Tuning a nanobody against a plasmid mobilization protein

The starting design is a nanobody that sits along a helix, and the loop after it, of a plasmid mobilization protein from Erysipelotrichales.

Target: MRKRTKEVLFRMTDEEYIFFSEKVIESGLSKQKYLLAAALDKEITNGKELGALTELNKNMAKQLSAINQVITDLDGFLTFNEIYGELPDNEEIHSLIEQFKECRFEGVMLWELLRSYLVDQNQKLD

Starting binder: QVQLQESGGGLVQPGGSLRLSCAASGDISGHNIMGWYRQAPGHQRELVAVKFEGVLEIYTESVKGRFTISRDNARKMVYLQMNSLKPEDTAVYYCNALLISRRGSELDPSDYWGQGTQVTVSS

Predicted structure:
Amino acid sequence: MRKRTKEVLFRMTDEEYIFFSEKVIESGLSKQKYLLAAALDKEITNGKELGALTELNKNMAKQLSAINQVITDLDGFLTFNEIYGELPDNEEIHSLIEQFKECRFEGVMLWELLRSYLVDQNQKLD
Amino acid sequence: QVQLQESGGGLVQPGGSLRLSCAASGDISGHNIMGWYRQAPGHQRELVAVKFEGVLEIYTESVKGRFTISRDNARKMVYLQMNSLKPEDTAVYYCNALLISRRGSELDPSDYWGQGTQVTVSS
Repeated sequence: MRKRTKEVLFRMTDEEYIFFSEKVIESGLSKQKYLLAAALDKEITNGKELGALTELNKNMAKQLSAINQVITDLDGFLTFNEIYGELPDNEEIHSLIEQFKECRFEGVMLWELLRSYLVDQNQKLD
Repeated sequence: QVQLQESGGGLVQPGGSLRLSCAASGDISGHNIMGWYRQAPGHQRELVAVKFEGVLEIYTESVKGRFTISRDNARKMVYLQMNSLKPEDTAVYYCNALLISRRGSELDPSDYWGQGTQVTVSS
């Protein structure tokens, strides 16, 4: 009595088959054992999770743009007040500028990590 | 070199509305802050409204809720929508631009003023 009674059929290009065959030879396994080990051990990125991360990337870009607008306005406020003296000079505004600059820096670093991950995932799907 | 030209002033009844326009010519690219001042006879020039490049807008207390400043950067225009006008709003209105630039790390701002446009609110 055979224990493996289910089969899956799929096709490869000639180039894919050459590469696959080289991998099987290197492994020392049969084609069946190689495919089964690769399929059962490999983590495949969930397409729903990738979609959610893509939306997060768009939202992060919007947030960083908004932070930059706030920094620009606060710097403009301090400059305007220095020149014209009509608005209150405010140590709290200067401190807020530095806090937003720190948030922007941290946001850019996190965004770069997310972007790198998304590029890697798209290359795996191709 | 920047030149500012106001328009849209005139005579209006109390409670009426006017929209002032200011056209900028020359190079106003970069960081700039634009606004409106006014001066009545026998009074000092006073800030009416200022619009920063992002979202920040500042108004003098007497015009809050009645006046709205806006910008169209593509057309190099700044506007002042004046609603619910009062006789106390009678003045010459001046457009102002403050261009912020840096020479190395030092601040090097330039300011420009228009010729003014008369707004008269009479009962």

The binder's CDR2 loop hydrogen-bonds through its backbone to target Asp73 and covers target Phe77 and Phe80. CDR1 lies alongside, CDR3 meets the helix's far end around target Ile83 and Tyr84, and framework Tyr37 hydrogen-bonds to target Glu86. Numbering is sequential, not an antibody scheme, and all substitutions are in the binder. Every structure and outcome here is computed rather than measured, so real binding may differ.

1. Q: His31Phe replaces a CDR1 histidine resting on target Thr72. True or false: mutant and starting design bind about equally? A: False; predicted binding is worse. The mutant has no reliable placement, possibly because this spot favors a side chain with a polar group.

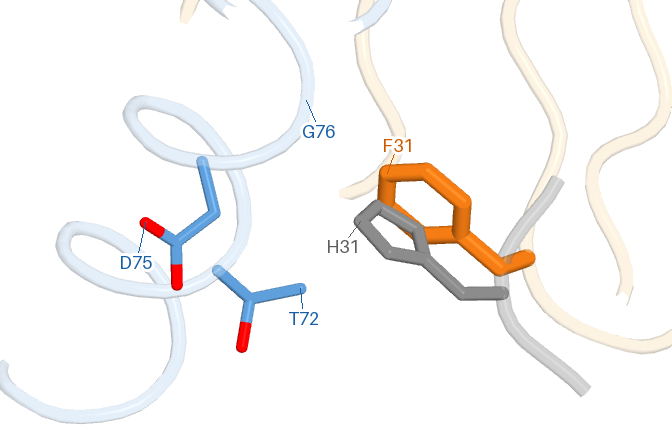
His31Phe near target Thr72, Asp75 and Gly76, with the old side chain gray, the new one orange and target residues blue. Dashes in these pictures mark polar contacts in a single prediction; the text counts only contacts that most of the models share.

2. Q: CDR3's Leu98 touches target Phe80, Ile83 and Tyr84. After Leu98Gln, how well does the nanobody bind? A: About as well as before, the prediction suggests. The binder shifts, and glutamine gives up Ile83 but hydrogen-bonds to target Glu86, perhaps an even trade. Leucine stays.

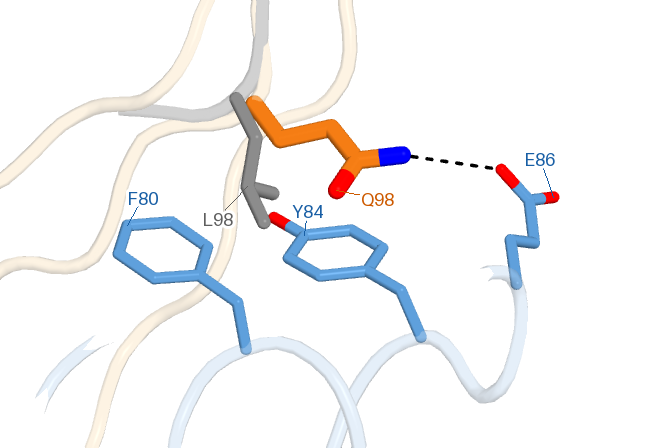
Leu98Gln with target Phe80, Tyr84 and Glu86, the old binder overlaid on the new pose.

3. Q: CDR2's Leu56 lies against target Asp73 and Phe77, its backbone bonded to Asp73. Does Leu56Asn damage the interface? A: Yes, predicted binding suffers badly. No dependable pose emerges; a polar amide may be a poor neighbor for Phe77's ring.

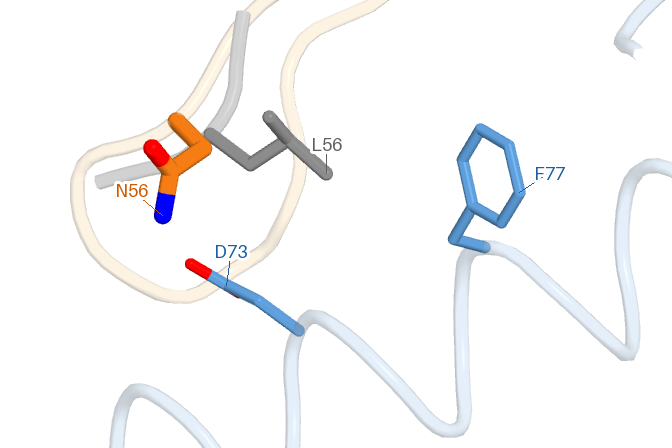
Leu56Asn overlaid on the earlier pose, beside target Asp73 and Phe77.

4. Q: Phe52Asp+Leu98Phe changes a CDR2 ring lying over target Asp73, Gly76, Phe77 and Phe80, plus the leucine by target Tyr84. True or false: binding matches the running best? A: False; it is predicted to be far worse, with no clear pose. A negative charge beside Asp73 could be repelled, though either substitution may be responsible.

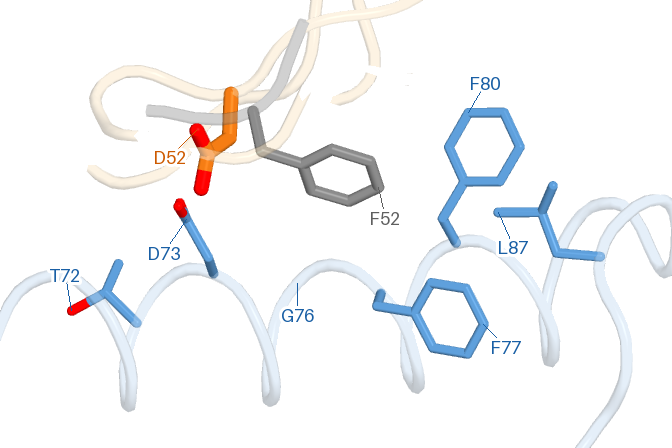
Phe52Asp overlaid on the earlier pose, near target Asp73, Gly76, Phe77 and Phe80.

5. Q: Leu56Ala+Arg102Gln shortens the leucine on target Phe77 and replaces a CDR3 arginine salt-bridged to target Asp75. How well does this mutant bind? A: Much less well, by prediction. Its placement is uncertain, and losing nonpolar surface and a charge pair together may be too costly.

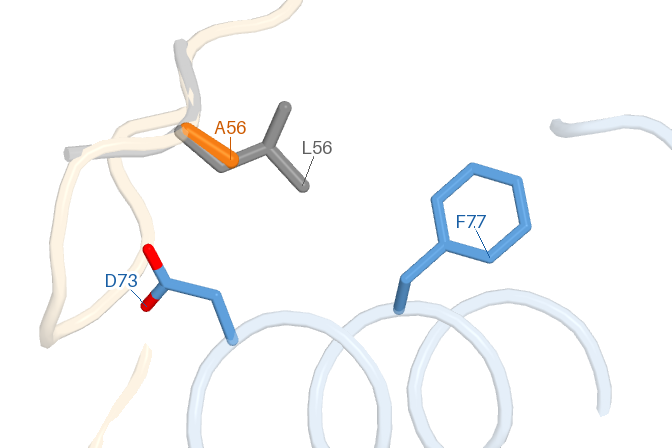
Leu56Ala superimposed on the earlier pose, with target Asp73 and Phe77.

6. Q: Phe52Leu+Leu107Ile alters the ring over target Gly76 and a CDR3 leucine touching target Thr79. Does it harm the interface? A: Yes, computed binding falls sharply, leaving no convincing pose. Both positions remain hydrophobic, so shape probably matters too.

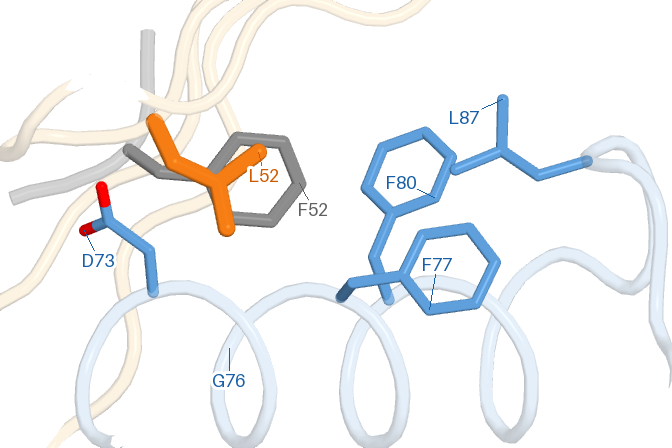
Phe52Leu among target Asp73, Gly76, Phe77 and Phe80.

7. Q: Leu56Gly+Ile100Asn removes the side chain against target Phe77 and makes a CDR3 contact with target Thr79 polar. True or false: binding is about unchanged? A: False; it is expected to weaken. The pose is unresolved, but reduced hydrophobic contact or a floppier CDR2 could contribute.

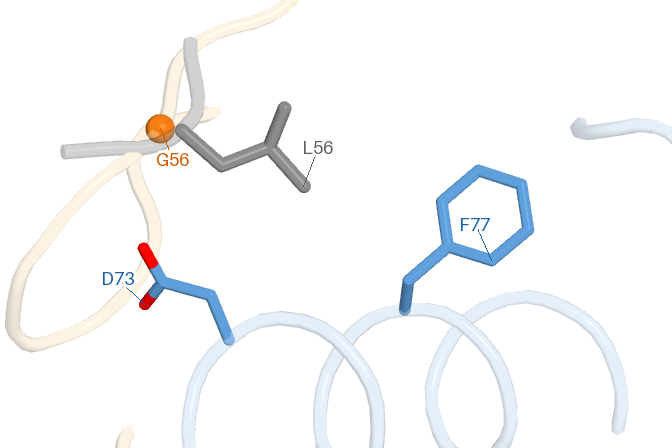
Leu56Gly laid over the earlier pose, beside target Asp73 and Phe77.

8. Q: Phe52Pro+Asp111Gly replaces the ring over target Gly76 and a CDR3 aspartate hydrogen-bonded to target Tyr84. How does binding fare? A: Far worse in the prediction, with no trustworthy pose. Both substitutions remove contacting groups, and proline may also distort CDR2's backbone.

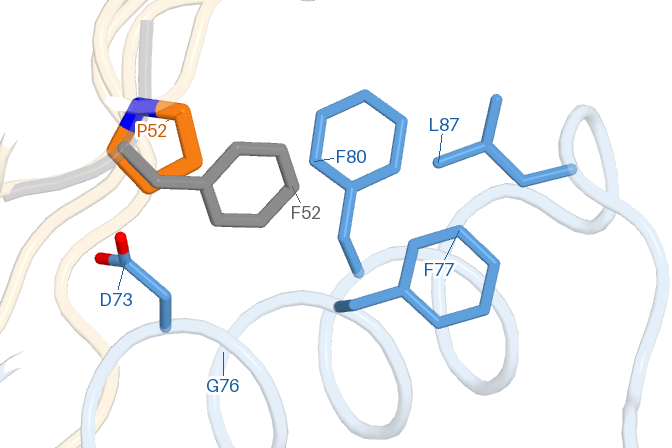
Phe52Pro laid over the earlier pose, near target Asp73, Gly76, Phe77 and Phe80.

9. Q: In CDR3, Asn96 hydrogen-bonds to target Tyr84 and Pro109 touches target Ile83. Does Asn96Met+Pro109Trp damage the interface? A: No, predicted binding improves, and both substitutions enter the running best. Methionine nestles against target Phe80 and Tyr84, while tryptophan and binder Leu107 meet Ile83. Binder Arg102 switches its salt bridge from target Asp75 to Glu82 and hydrogen-bonds to target Thr79. Fuller coverage of this hydrophobic patch may explain the pair's gain.

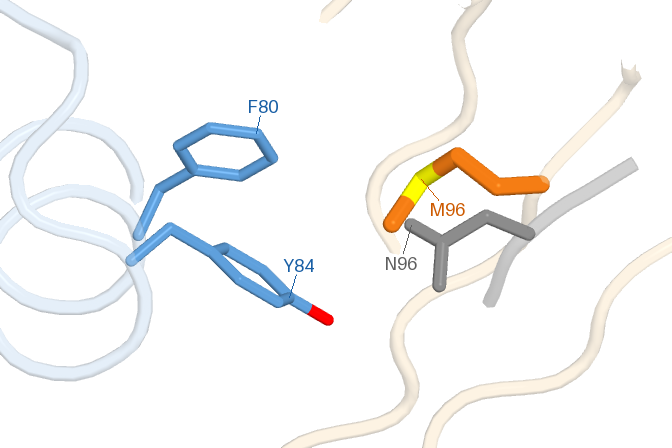
Asn96Met beside target Phe80 and Tyr84.

10. Q: Phe52Lys replaces the ring spanning target Asp73, Gly76, Phe77 and Phe80. True or false: mutant and running best bind about equally? A: False; modelled binding is far worse, and no firm pose appears. Glycine leaves a shallow hollow on a helix, which a flat ring probably fills better than a flexible, charged chain.

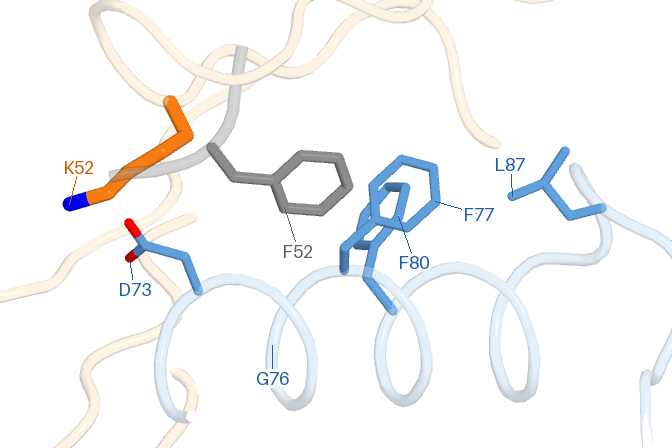
Phe52Lys with target Asp73, Gly76, Phe77 and Phe80.

11. Q: CDR2's Ile58 contacts target Phe77 and Leu87. After Ile58Tyr, how well does the nanobody bind? A: Better, by prediction, so tyrosine is carried forward. It leaves Phe77, keeps Leu87 and reaches target Pro88, while binder Phe52 loses touch with target Phe80. Aromatic rings often stack well on proline, which may outweigh those losses.

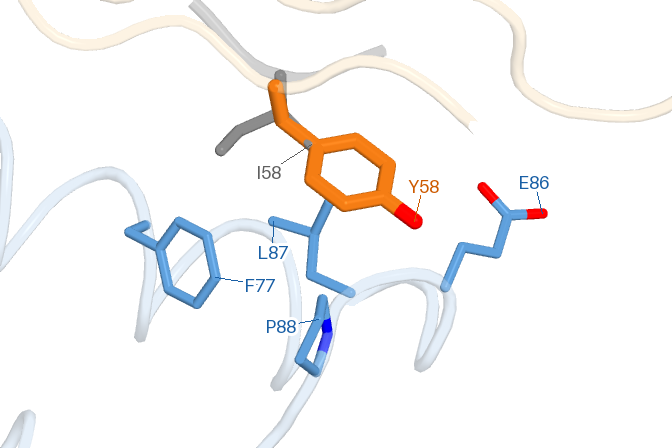
Ile58Tyr near target Phe77, Glu86, Leu87 and Pro88.

12. Q: Binder Leu107 now touches target Thr79 and Ile83. Does Leu107Ile hurt the interface? A: No, binding is expected to hold about level, and leucine stays. Isoleucine keeps only Thr79, and binder Arg102 swings from target Glu82 back to Asp75. This tolerance suggests that Phe52Leu drove the loss in mutant 6, although the background has since changed.

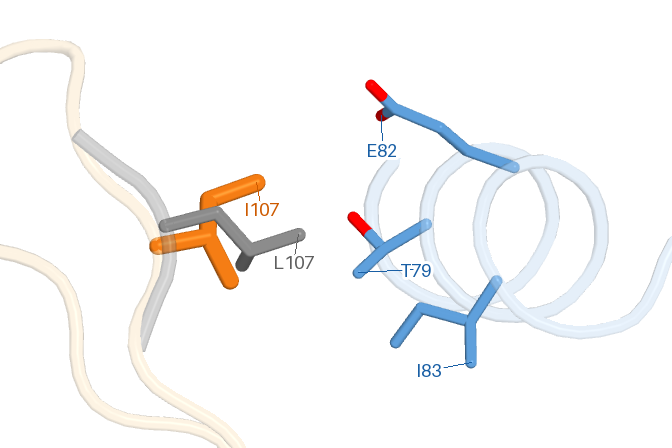
Leu107Ile beside target Thr79, Glu82 and Ile83.

13. Q: Phe52Ile+Leu56Asp changes CDR2 residues that both lean on target Asp73 and Phe77. True or false: binding stays about the same? A: False; predicted binding drops steeply, without a credible pose. Losing the ring, putting an acid near Asp73, or both could explain it.

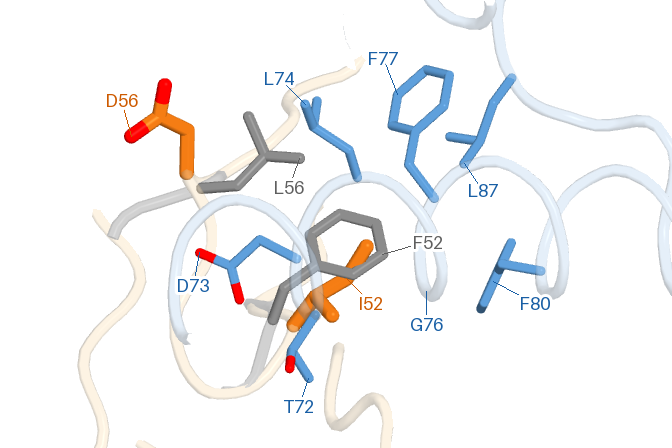
Phe52Ile+Leu56Asp overlaid on the earlier pose, around target Asp73, Leu74, Gly76 and Phe77.

14. Q: His31Arg+Leu56Ala replaces the histidine on target Thr72 and the leucine on target Asp73 and Phe77. How well does this mutant bind? A: About as well as the running best in the prediction, and it is not kept. Arginine forms a salt bridge with target Asp75, and binder Glu53 meets Thr72. Alanine loses Phe77 but retains the backbone bond to Asp73. The gains may offset the smaller side chain, so leucine appears dispensable in some settings.

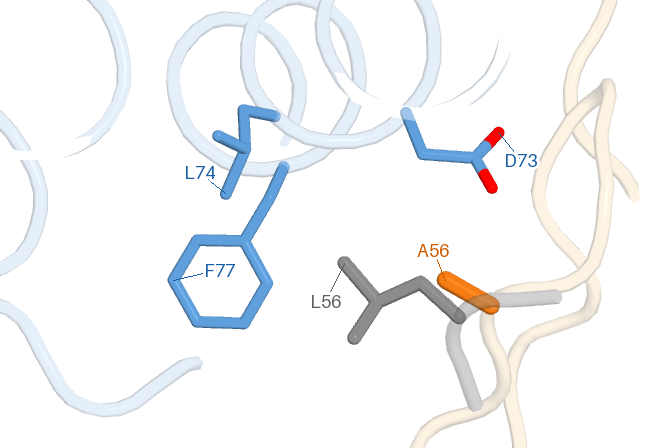
Leu56Ala with target Asp73, Leu74 and Phe77.

15. Q: His31Tyr+Gly54Phe changes the histidine on target Thr72 and a CDR2 glycine whose backbone bonds to target Asp73. Does it damage the interface? A: No, predicted binding benefits, and both are kept. Tyrosine covers target Thr72 and Gly76 and hydrogen-bonds to Asp73, plausibly through the hydroxyl that phenylalanine lacks in mutant 1. Binder Phe54 keeps the backbone bond and spreads across target Gln69, Thr72 and Asp73, while binder Val55 reaches target Val70. Broader coverage of the helix probably helps, though neither substitution can be credited alone.

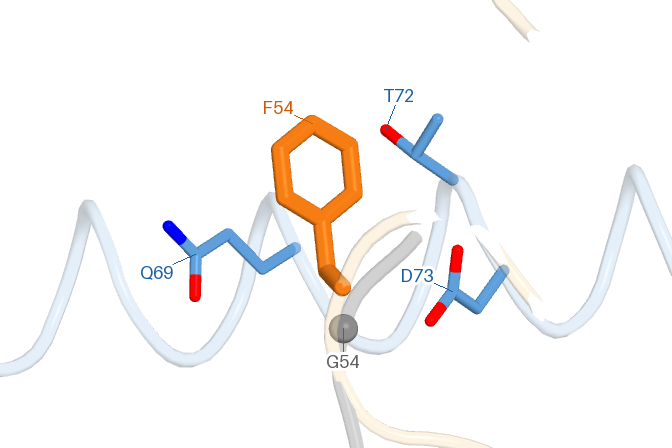
Gly54Phe beside target Gln69, Thr72 and Asp73.

The best design overall is His31Tyr+Gly54Phe+Ile58Tyr+Asn96Met+Pro109Trp. It is predicted to bind far better than the start, with moderate confidence in its modelled interface.

Final binder: QVQLQESGGGLVQPGGSLRLSCAASGDISGYNIMGWYRQAPGHQRELVAVKFEFVLEYYTESVKGRFTISRDNARKMVYLQMNSLKPEDTAVYYCMALLISRRGSELDWSDYWGQGTQVTVSS

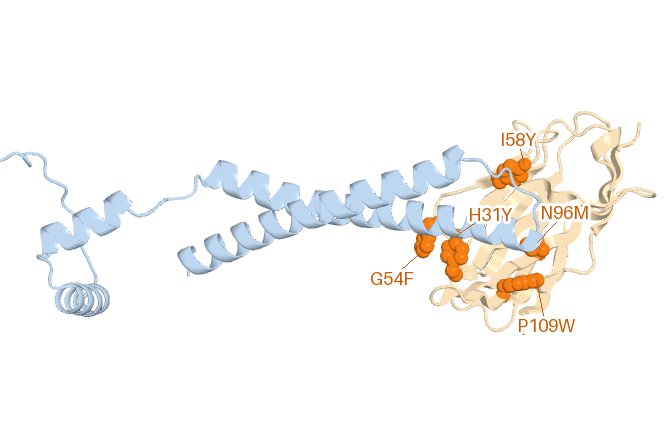
The final complex, with the target pale blue, the binder pale orange and side chains that differ from the start as orange spheres.

For this target, the predictions favor a binder whose CDR2 backbone hydrogen-bonds to target Asp73, with phenylalanine at binder position 52 lying over target Gly76 and Phe77. Around that core they favor large side chains: binder Tyr58 against the target's loop, Tyr31 together with Phe54 near target Thr72, and Met96 together with Trp109 on the patch formed by target Phe80, Ile83 and Tyr84. Binder position 98 tolerates glutamine, and 107 tolerates isoleucine.

They argue against replacing binder Phe52, since every mutant that does so fares far worse, and against phenylalanine at 31. Leucine is the safest choice at 56: asparagine alone is very costly there, and alanine holds level only in a later design that also carries Arg31.